# A minibinder against a Vespula EFG domain protein

The target is an elongation factor EFG domain-containing protein from Vespula.

Target sequence: MKLLMRKGESIILEPIMNIEIVTMNEYSSSVLADLSQRRCEIQNVDTRGGNKVITAFVPLSNLLGYSTSLRSITSGNSTFTVEFSHYKAMESIFEEETIKRITGF

Starting binder: SSEEIIKAIEILQEKFGIAAKEGKPSVTFPSTDDDEKVDIILMAMVLLALLQSGKLSEKEEEYVERALEELLNQ

Computed backbone of the complex, before any changes:
């Protein structure tokens, strides 16, 4: 998703999504390890019956292709719920790579 | 325009099962959905949030609305 620039300012904002993942307890460590590689911010890990409920903030650019990854990690024993959360200013170290990924150049 | 935003929300609700409450769409993905469908929905959710922000110029709104239409017609 592209970032909008306004009024001559050069500010790159990236969309941050709020994700909730429900998976079996045995897969939670693998899911958390995968999320850590996606520049996510883990908000909560809760247990409900035989399931873990993991919530996190994660950049949209790092959620592309997530369905396949999550299915593989959890052997299909997962669901995830996503909503838009907010925009966050990009750290300069990631700006060029994220722009390429979002713009598809 | 407001009419195009409403239409986009209706398309998302009907085609992809998106719950849009107070202008904040939320989608639950089963493990069987493919990446193309999921990625399209995620991008559409962000475009809708931009349109609902009230912070875009008229030209920016037109660009985002056109992008959303193209995305949802895939």
């Amino acid at each position: 998703m592209k970032l909008l620039m306004r009024k001559g300012e050069s500010i790159i904002l990236e969309p941050i999504m709020n994700i909730e993942i429900v998976t079996m307890n045995e897969y939670s460590s693998s899911v958390l390890a995968d999320l850590s590689q996606r520049r996510c911010e883990i908000q909560n890990v809760d247990t409900r019956g035989g399931n873990k409920v993991i919530t996190a903030f994660v950049p949209l650019s790092n959620l592309l292709g997530y369905s396949t990854s999550l299915r593989s990690i959890t052997s299909g024993n997962s669901t995830f719920t996503v909503e838009f959360s907010h925009y966050k200013a990009m750290e300069s170290i990631f700006e060029e790579e994220t722009i390429k990924r979002i713009t598809g150049f | 325009s407001s009419e195009e935003i409403i239409k986009a929300i209706e398309i998302l609700q009907e085609k992809f099962g998106i719950a849009a409450k107070e202008g904040k769409p939320s989608v639950t993905f089963p493990s069987t959905d493919d990446d193309e469908k999921v990625d399209i929905i995620l991008m559409a959710m962000v475009l809708l949030a931009l349109l609902q922000s009230g912070k875009l110029s008229e030209k920016e709104e037109e660009y985002v609305e056109r992008a959303l239409e193209e995305l949802l017609n895939q």

Every structure and effect described here comes from computational prediction, and none has been measured.

## The strand and its neighboring helices

Y63R replaces a tyrosine in the binder's helix 3 that only grazes the target's Lys2. This variant is predicted to bind more strongly than the starting design and becomes the parent for what follows. Arg63 finds no lasting partner, and binder Lys24 loses its salt bridge to target Glu83, so the contacts do not explain the gain.

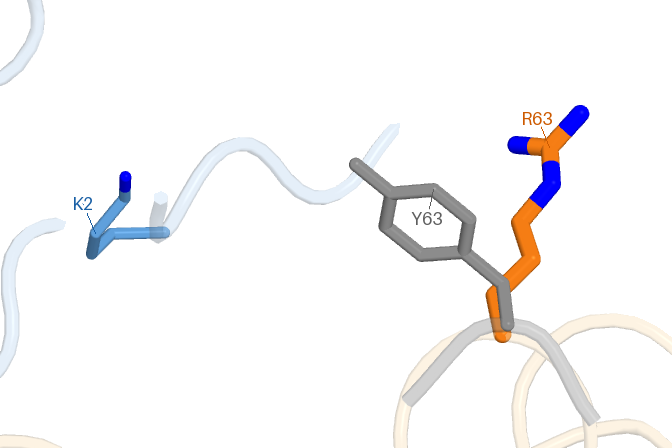
Y63R near the target's Lys2, with the old side chain in gray, the new one in orange and target residues in blue. Only one of the repeated predictions is pictured each time, with dashes for its possible hydrogen bonds; the text follows the consensus of the predictions, so the two can differ.

S26I lies in the loop leading into the binder's strand, where serine brushes the target's Thr81, Val82 and Glu83. The sequence containing it is modelled to bind more tightly and is carried forward. Ile26 rests against Glu83, and binder Met45 picks up target Met17, though binder Lys24 gives up a backbone partner at target Phe84. The larger side chain probably covers nonpolar surface that serine leaves open.

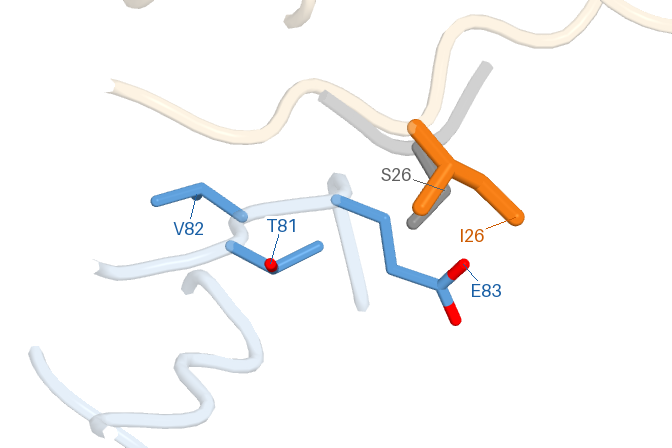
S26I beside the target's Thr81, Val82 and Glu83.

A49L enlarges a helix 2 alanine that sits against the target's Phe84. Predicted binding is much weaker than the parent's. Leucine adds contacts with target Pro15, Met17 and Tyr87, but the binder moves, and its Met45 and Leu50 lose partners. I read this as a space too shallow for leucine.

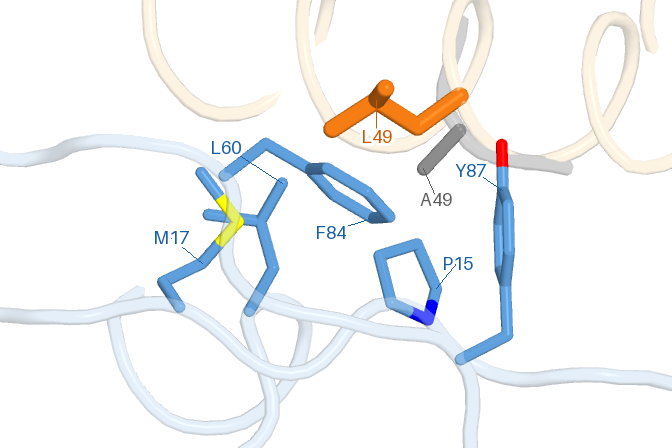
A49L among the target's Pro15, Met17, Phe84 and Tyr87, with the old binder laid onto the new pose.

T28H changes a strand threonine that hydrogen-bonds to the target's Thr81. Versus the parent, this variant is expected to be the weaker binder. Histidine keeps the bond and also reaches target Thr79, so the cost may lie in giving up threonine's preference for a strand backbone.

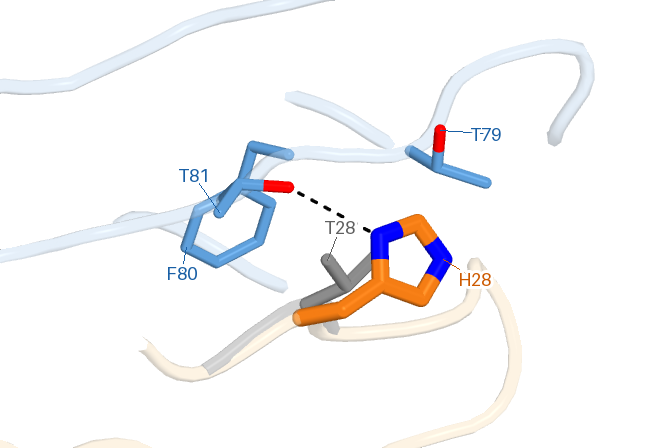
T28H opposite the target's Thr79, Phe80 and Thr81.

E58K reverses the charge of a helix 3 residue with no persistent target contact. The change is predicted to be about neutral for affinity, and the parent stays. Lysine is equally detached, which presumably explains the indifference.

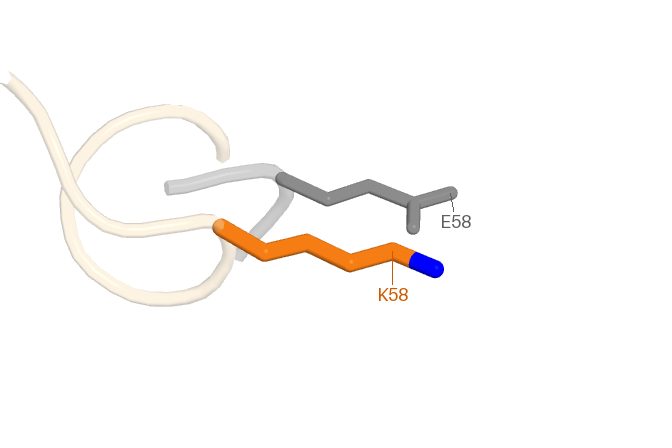
E58K, with no target residue close enough to be drawn.

## The aspartates around helix 2, and helix 3

D33N alters the loop before helix 2, where the binder's Asp33 makes backbone-mediated hydrogen bonds to target Ser67 and Arg71. Computed binding falls steeply. Asn33 only skims Arg71, binder Asp35 forms a salt bridge with that arginine, and binder Val38 leaves target Phe80. The negative charge probably helps hold this loop in place beside a basic residue.

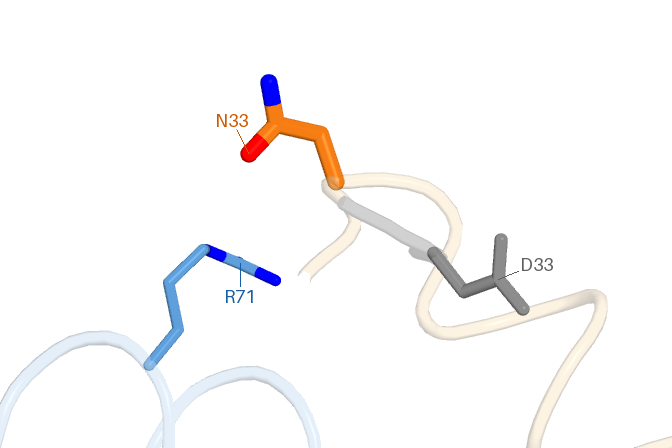
D33N near the target's Arg71, with the old binder laid onto the new pose.

R63Y restores tyrosine where the parent's arginine lightly touches target Leu3. This variant is predicted to bind far more weakly. Tyrosine makes no stable contact. The result agrees with Y63R in favoring arginine, although the contacts again offer no reason.

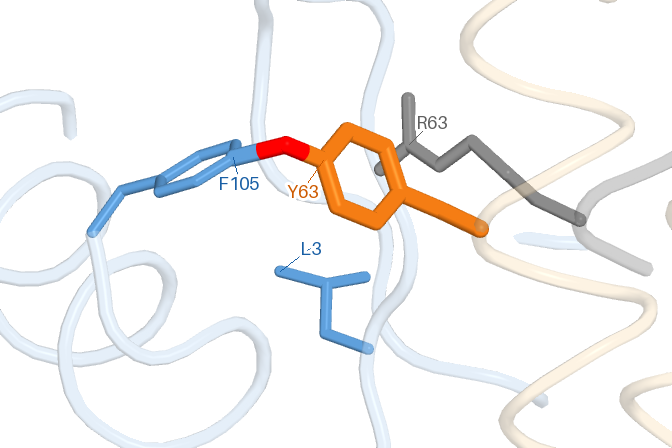
R63Y near the target's Leu3 and Phe105.

D39L replaces a helix 2 aspartate that lies against target Leu64 and hydrogen-bonds to the backbone of Gly65. The modelled complex is much looser. Leucine merely brushes target Leu63, Tyr66 and Ser67, the binder repositions, and its Ser31 lets go of target Arg71 and Gly76. A hydrocarbon cannot accept the backbone hydrogen bond, which likely helps locate the start of this helix.

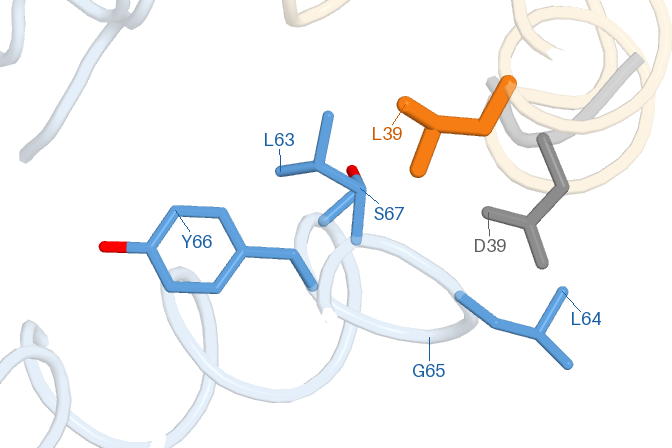
D39L beside the target's stretch from Leu63 to Ser67.

## Helix 2 and the turn into helix 3

V46L, K55R and E60S arrive together. The binder's Val46 contacts target Leu4, Pro15, Met17 and Phe84, while its Lys55 and Glu60 have no regular partners. Predicted binding is stronger, and this variant becomes the parent.

The binder settles into a different pose. Leu46 meets target Pro15, Leu60 and Ser61, and Arg55 lies against target Leu13 with a backbone-mediated bond to Ser10. Ser60 hydrogen-bonds to target Glu95 and touches Ile99. Elsewhere, binder Lys21 forms a salt bridge with target Glu83, and binder Ser31 pairs backbones with target Ser78. Removing a negative charge plausibly lets helix 3 approach the acidic target helix carrying Glu95 and Glu96, but no substitution can be credited alone.

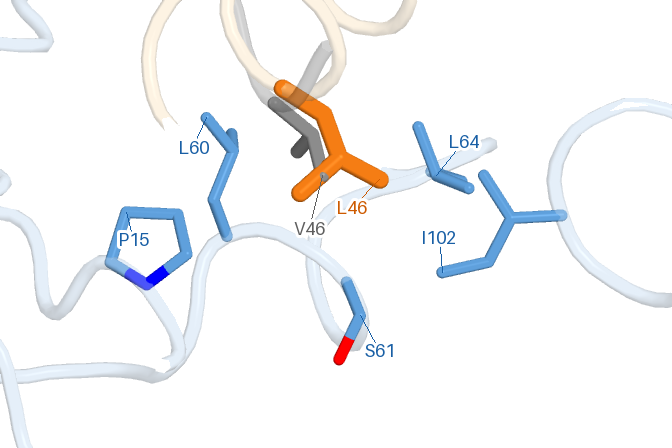
V46L among the target's Pro15, Leu60, Ser61, Leu64 and Ile102, with the old binder laid onto the new pose.

E22G, V27I and A49L span the binder's loop, strand and helix 2. Glu22 is free of the target, Val27 pairs backbones with target Val82, and Ala49 touches target Pro15 and makes a backbone-mediated bond to Tyr87. The variant is expected to be a far weaker binder than the parent. Gly22 remains free, Ile27 keeps the pairing, and Leu49 adds target Met17 and Phe84. The binder's Lys21 salt bridge and Thr28 hydrogen bond disappear, but this variant cannot tell us which substitution is responsible.

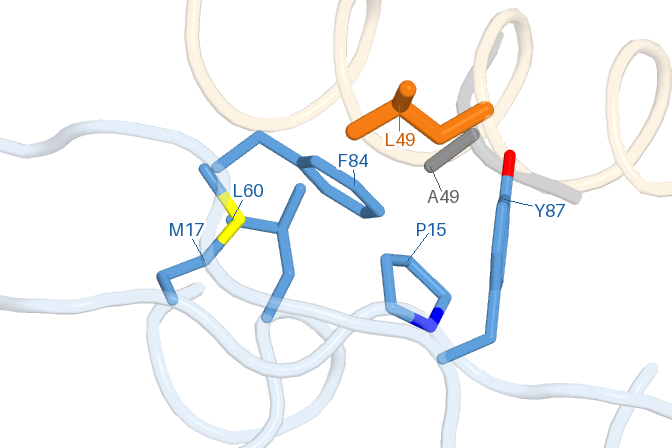
A49L, from the variant with E22G and V27I, near the target's Pro15, Met17, Phe84 and Tyr87.

A49L alone, in this parent, replaces the same alanine next to target Pro15 and Tyr87. It is predicted to reduce affinity sharply. Leucine again reaches target Met17 and Phe84, and binder Leu46 gains target Ile102. Extra contacts have now accompanied a loss in two parents, which suggests that helix 2 needs a small residue here to seat closely.

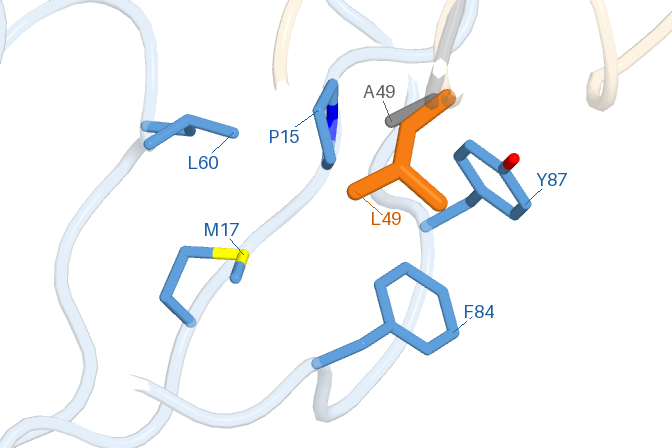
A49L alone, near the target's Pro15, Met17, Phe84 and Tyr87.

M43K, A49L and K59R change that alanine along with binder Met43, which leans on target Leu64, and binder Lys59, which forms a salt bridge with target Glu96. Computed binding is down against the parent. Lys43 keeps Leu64 and bonds to the backbone of target Ile102, Arg59 keeps the salt bridge, and Leu49 adds target Phe84. The loss is milder than with A49L alone, so one or both companions may partly compensate.

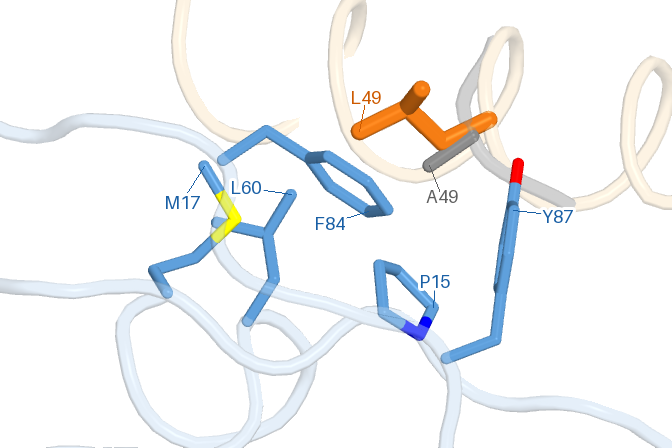
A49L, from the variant with M43K and K59R, near the target's Pro15, Phe84 and Tyr87.

V27I, D35P and A49L combine the strand and helix substitutions with one at binder Asp35, which hydrogen-bonds to target Ser67 and Thr68 and forms a salt bridge with Arg71. This binder is predicted to be much weaker than the parent. Pro35 touches Ser67 and Arg71 but makes none of those polar bonds, while Ile27 and Leu49 behave as before. Losing the bonds is plausibly costly, though A49L by itself already gives a large drop.

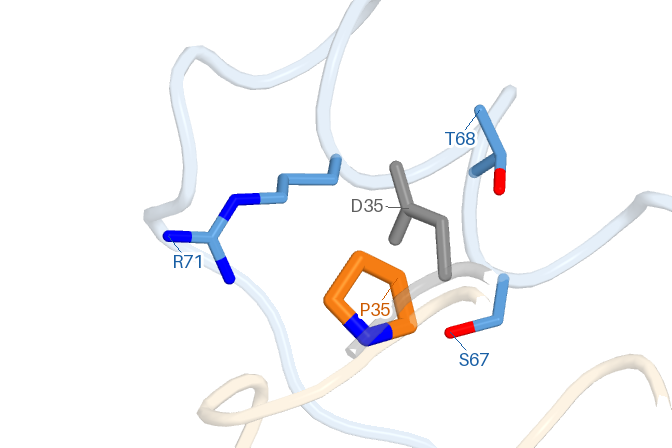
D35P, from the variant with V27I and A49L, beside the target's Ser67, Thr68 and Arg71.

## The strand pairing and the face of helix 2

V27I alone adds one carbon to the strand residue paired with target Val82. The modelled binding is far looser. That pairing survives, but binder Thr28 and Ser31 lose their bonds to target Thr81 and Ser78. The extra bulk may disturb how the strand sits against the binder's own helices, and hence how it meets the target.

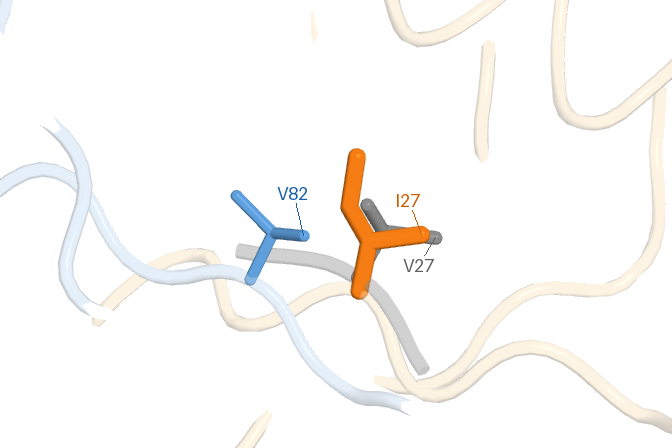
V27I opposite the target's Val82.

Q52M replaces a helix 2 glutamine in marginal contact with target Tyr87. Predicted binding is much weaker than the parent's. Methionine is just as marginal, so nothing local explains the result. The bonds from binder Lys21 and Thr28 vanish again, but their loss after such different substitutions suggests a general resettling of the interface.

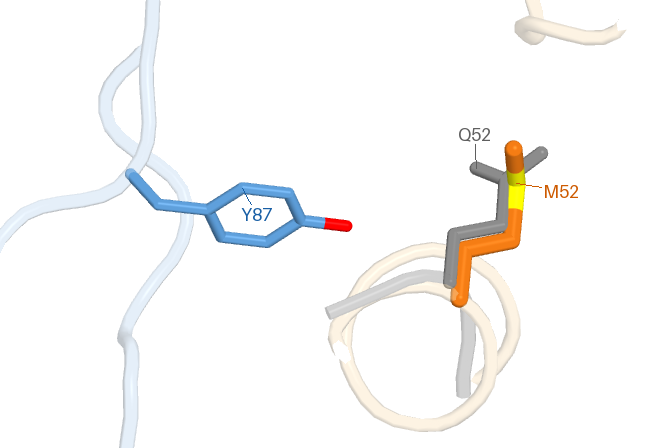
Q52M near the target's Tyr87.

L46Q puts an amide where the binder's leucine contacts target Pro15, Leu60 and Ser61. Versus the parent, this variant is expected to bind far more weakly. Glutamine trades Pro15 for target Ile102, and binder Arg63 loses the salt bridge it makes with target Glu96 in this parent. Burying a polar group in this largely hydrophobic patch is the likely penalty.

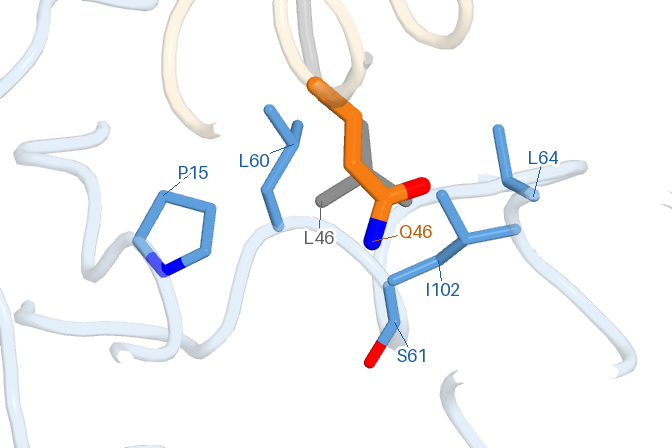
L46Q among the target's Pro15, Leu60, Ser61, Leu64 and Ile102.

S53Y enlarges a helix 2 serine that touches target Tyr87 and makes a backbone-mediated hydrogen bond with it. The predicted loss of affinity is large. Tyr53 still touches Tyr87 but lacks the bond, and binder Thr28 and Ser31 lose bonds along the strand. The ring is probably too bulky for so close an approach.

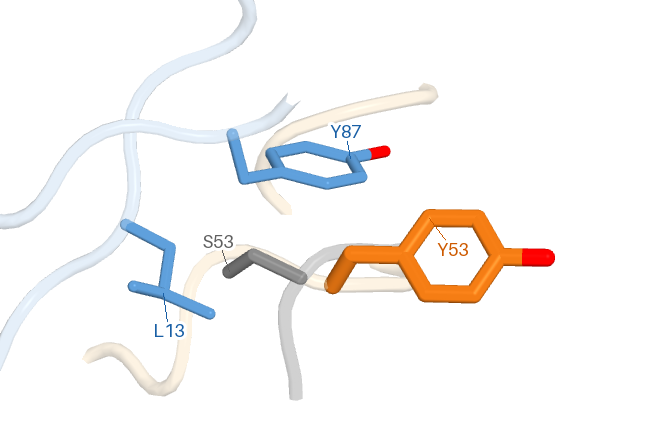
S53Y near the target's Leu13 and Tyr87.

V27I, S31A and A49L pair the substitutions facing target Val82 and Pro15 with one at binder Ser31, which bonds through backbone atoms to target Arg71 and Ser78. Computed binding drops heavily. Ile27 keeps its pairing and Leu49 its extra contacts, but Ala31 detaches and binder Asp33 releases Arg71. Serine may support the loop's shape, although either companion alone causes a large loss.

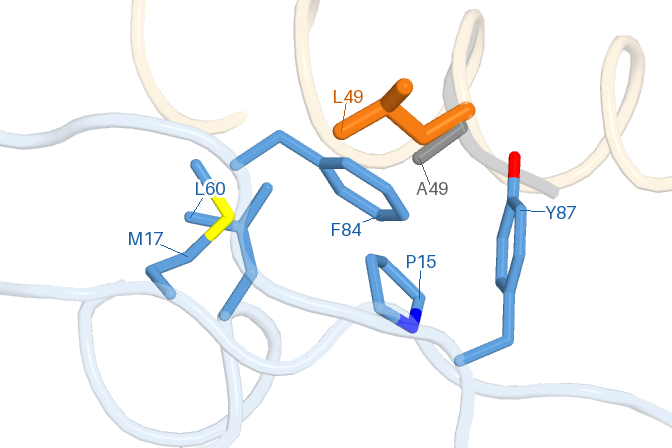
A49L, from the variant with V27I and S31A, near the target's Pro15, Met17, Phe84 and Tyr87.

M45I replaces a helix 2 methionine that lies against target Val82. This variant is predicted to bind much more weakly than the parent. Isoleucine contacts target Leu60 instead, and binder Lys21, Thr28 and Ser53 lose polar bonds. The shorter, branched side chain probably cannot match methionine's flexible reach toward the target strand.

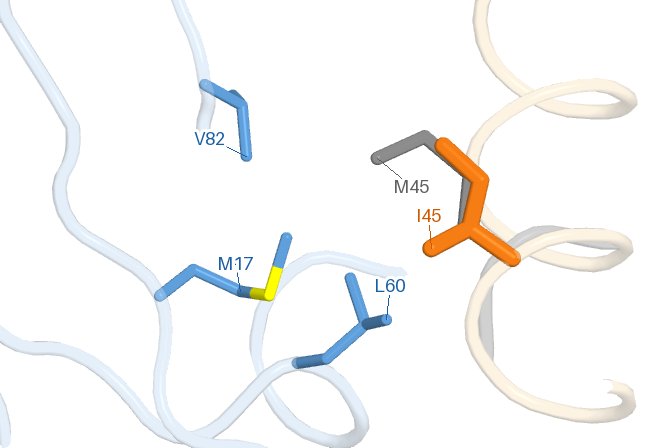
M45I among the target's Met17, Leu60 and Val82.

## What this target wants from a binder

The best design carries S26I, V46L, K55R, E60S and Y63R. It is predicted to bind far better than the starting design, with a confidently modelled interface.

Final binder: SSEEIIKAIEILQEKFGIAAKEGKPIVTFPSTDDDEKVDIILMAMLLLALLQSGRLSEKSEERVERALEELLNQ

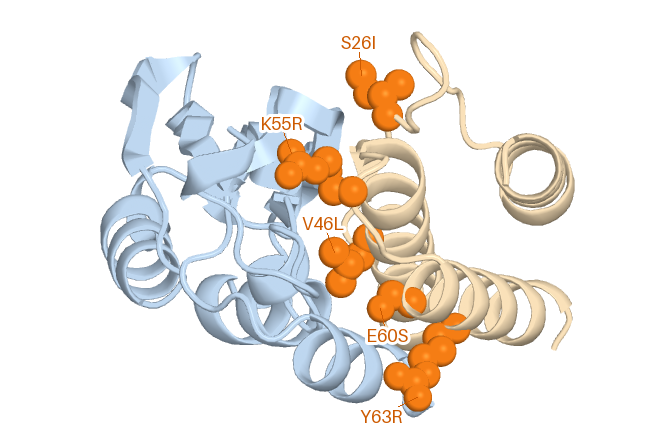
The final complex, with the target in pale blue, the binder in pale orange and side chains that differ from the start as orange spheres.

The predictions favor a binder strand paired with target Phe80 and Val82, with isoleucine at binder position 26, valine at 27 and threonine at 28. Beyond it they favor aspartates at 33 and 39. Ser31 and Asp35 also bond to the target's Ser67 and Arg71 region, though neither was changed alone.

Along binder helix 2, the preference is for flexible methionine at 45, hydrophobic leucine at 46, and small residues at 49 and 53 beside target Pro15 and Tyr87. Glutamine is favored over methionine at 52, for no evident reason.

In binder helix 3, the favored design sets Lys59 and Arg63 against target Glu96 and a small, polar Ser60 against Glu95, while position 58 tolerates either charge tried.

The predictions argue against extra bulk at 27, 49 and 53, an amide at 46, and removing the charge at 33 or 39. More contacts at one residue are no guarantee of better predicted binding.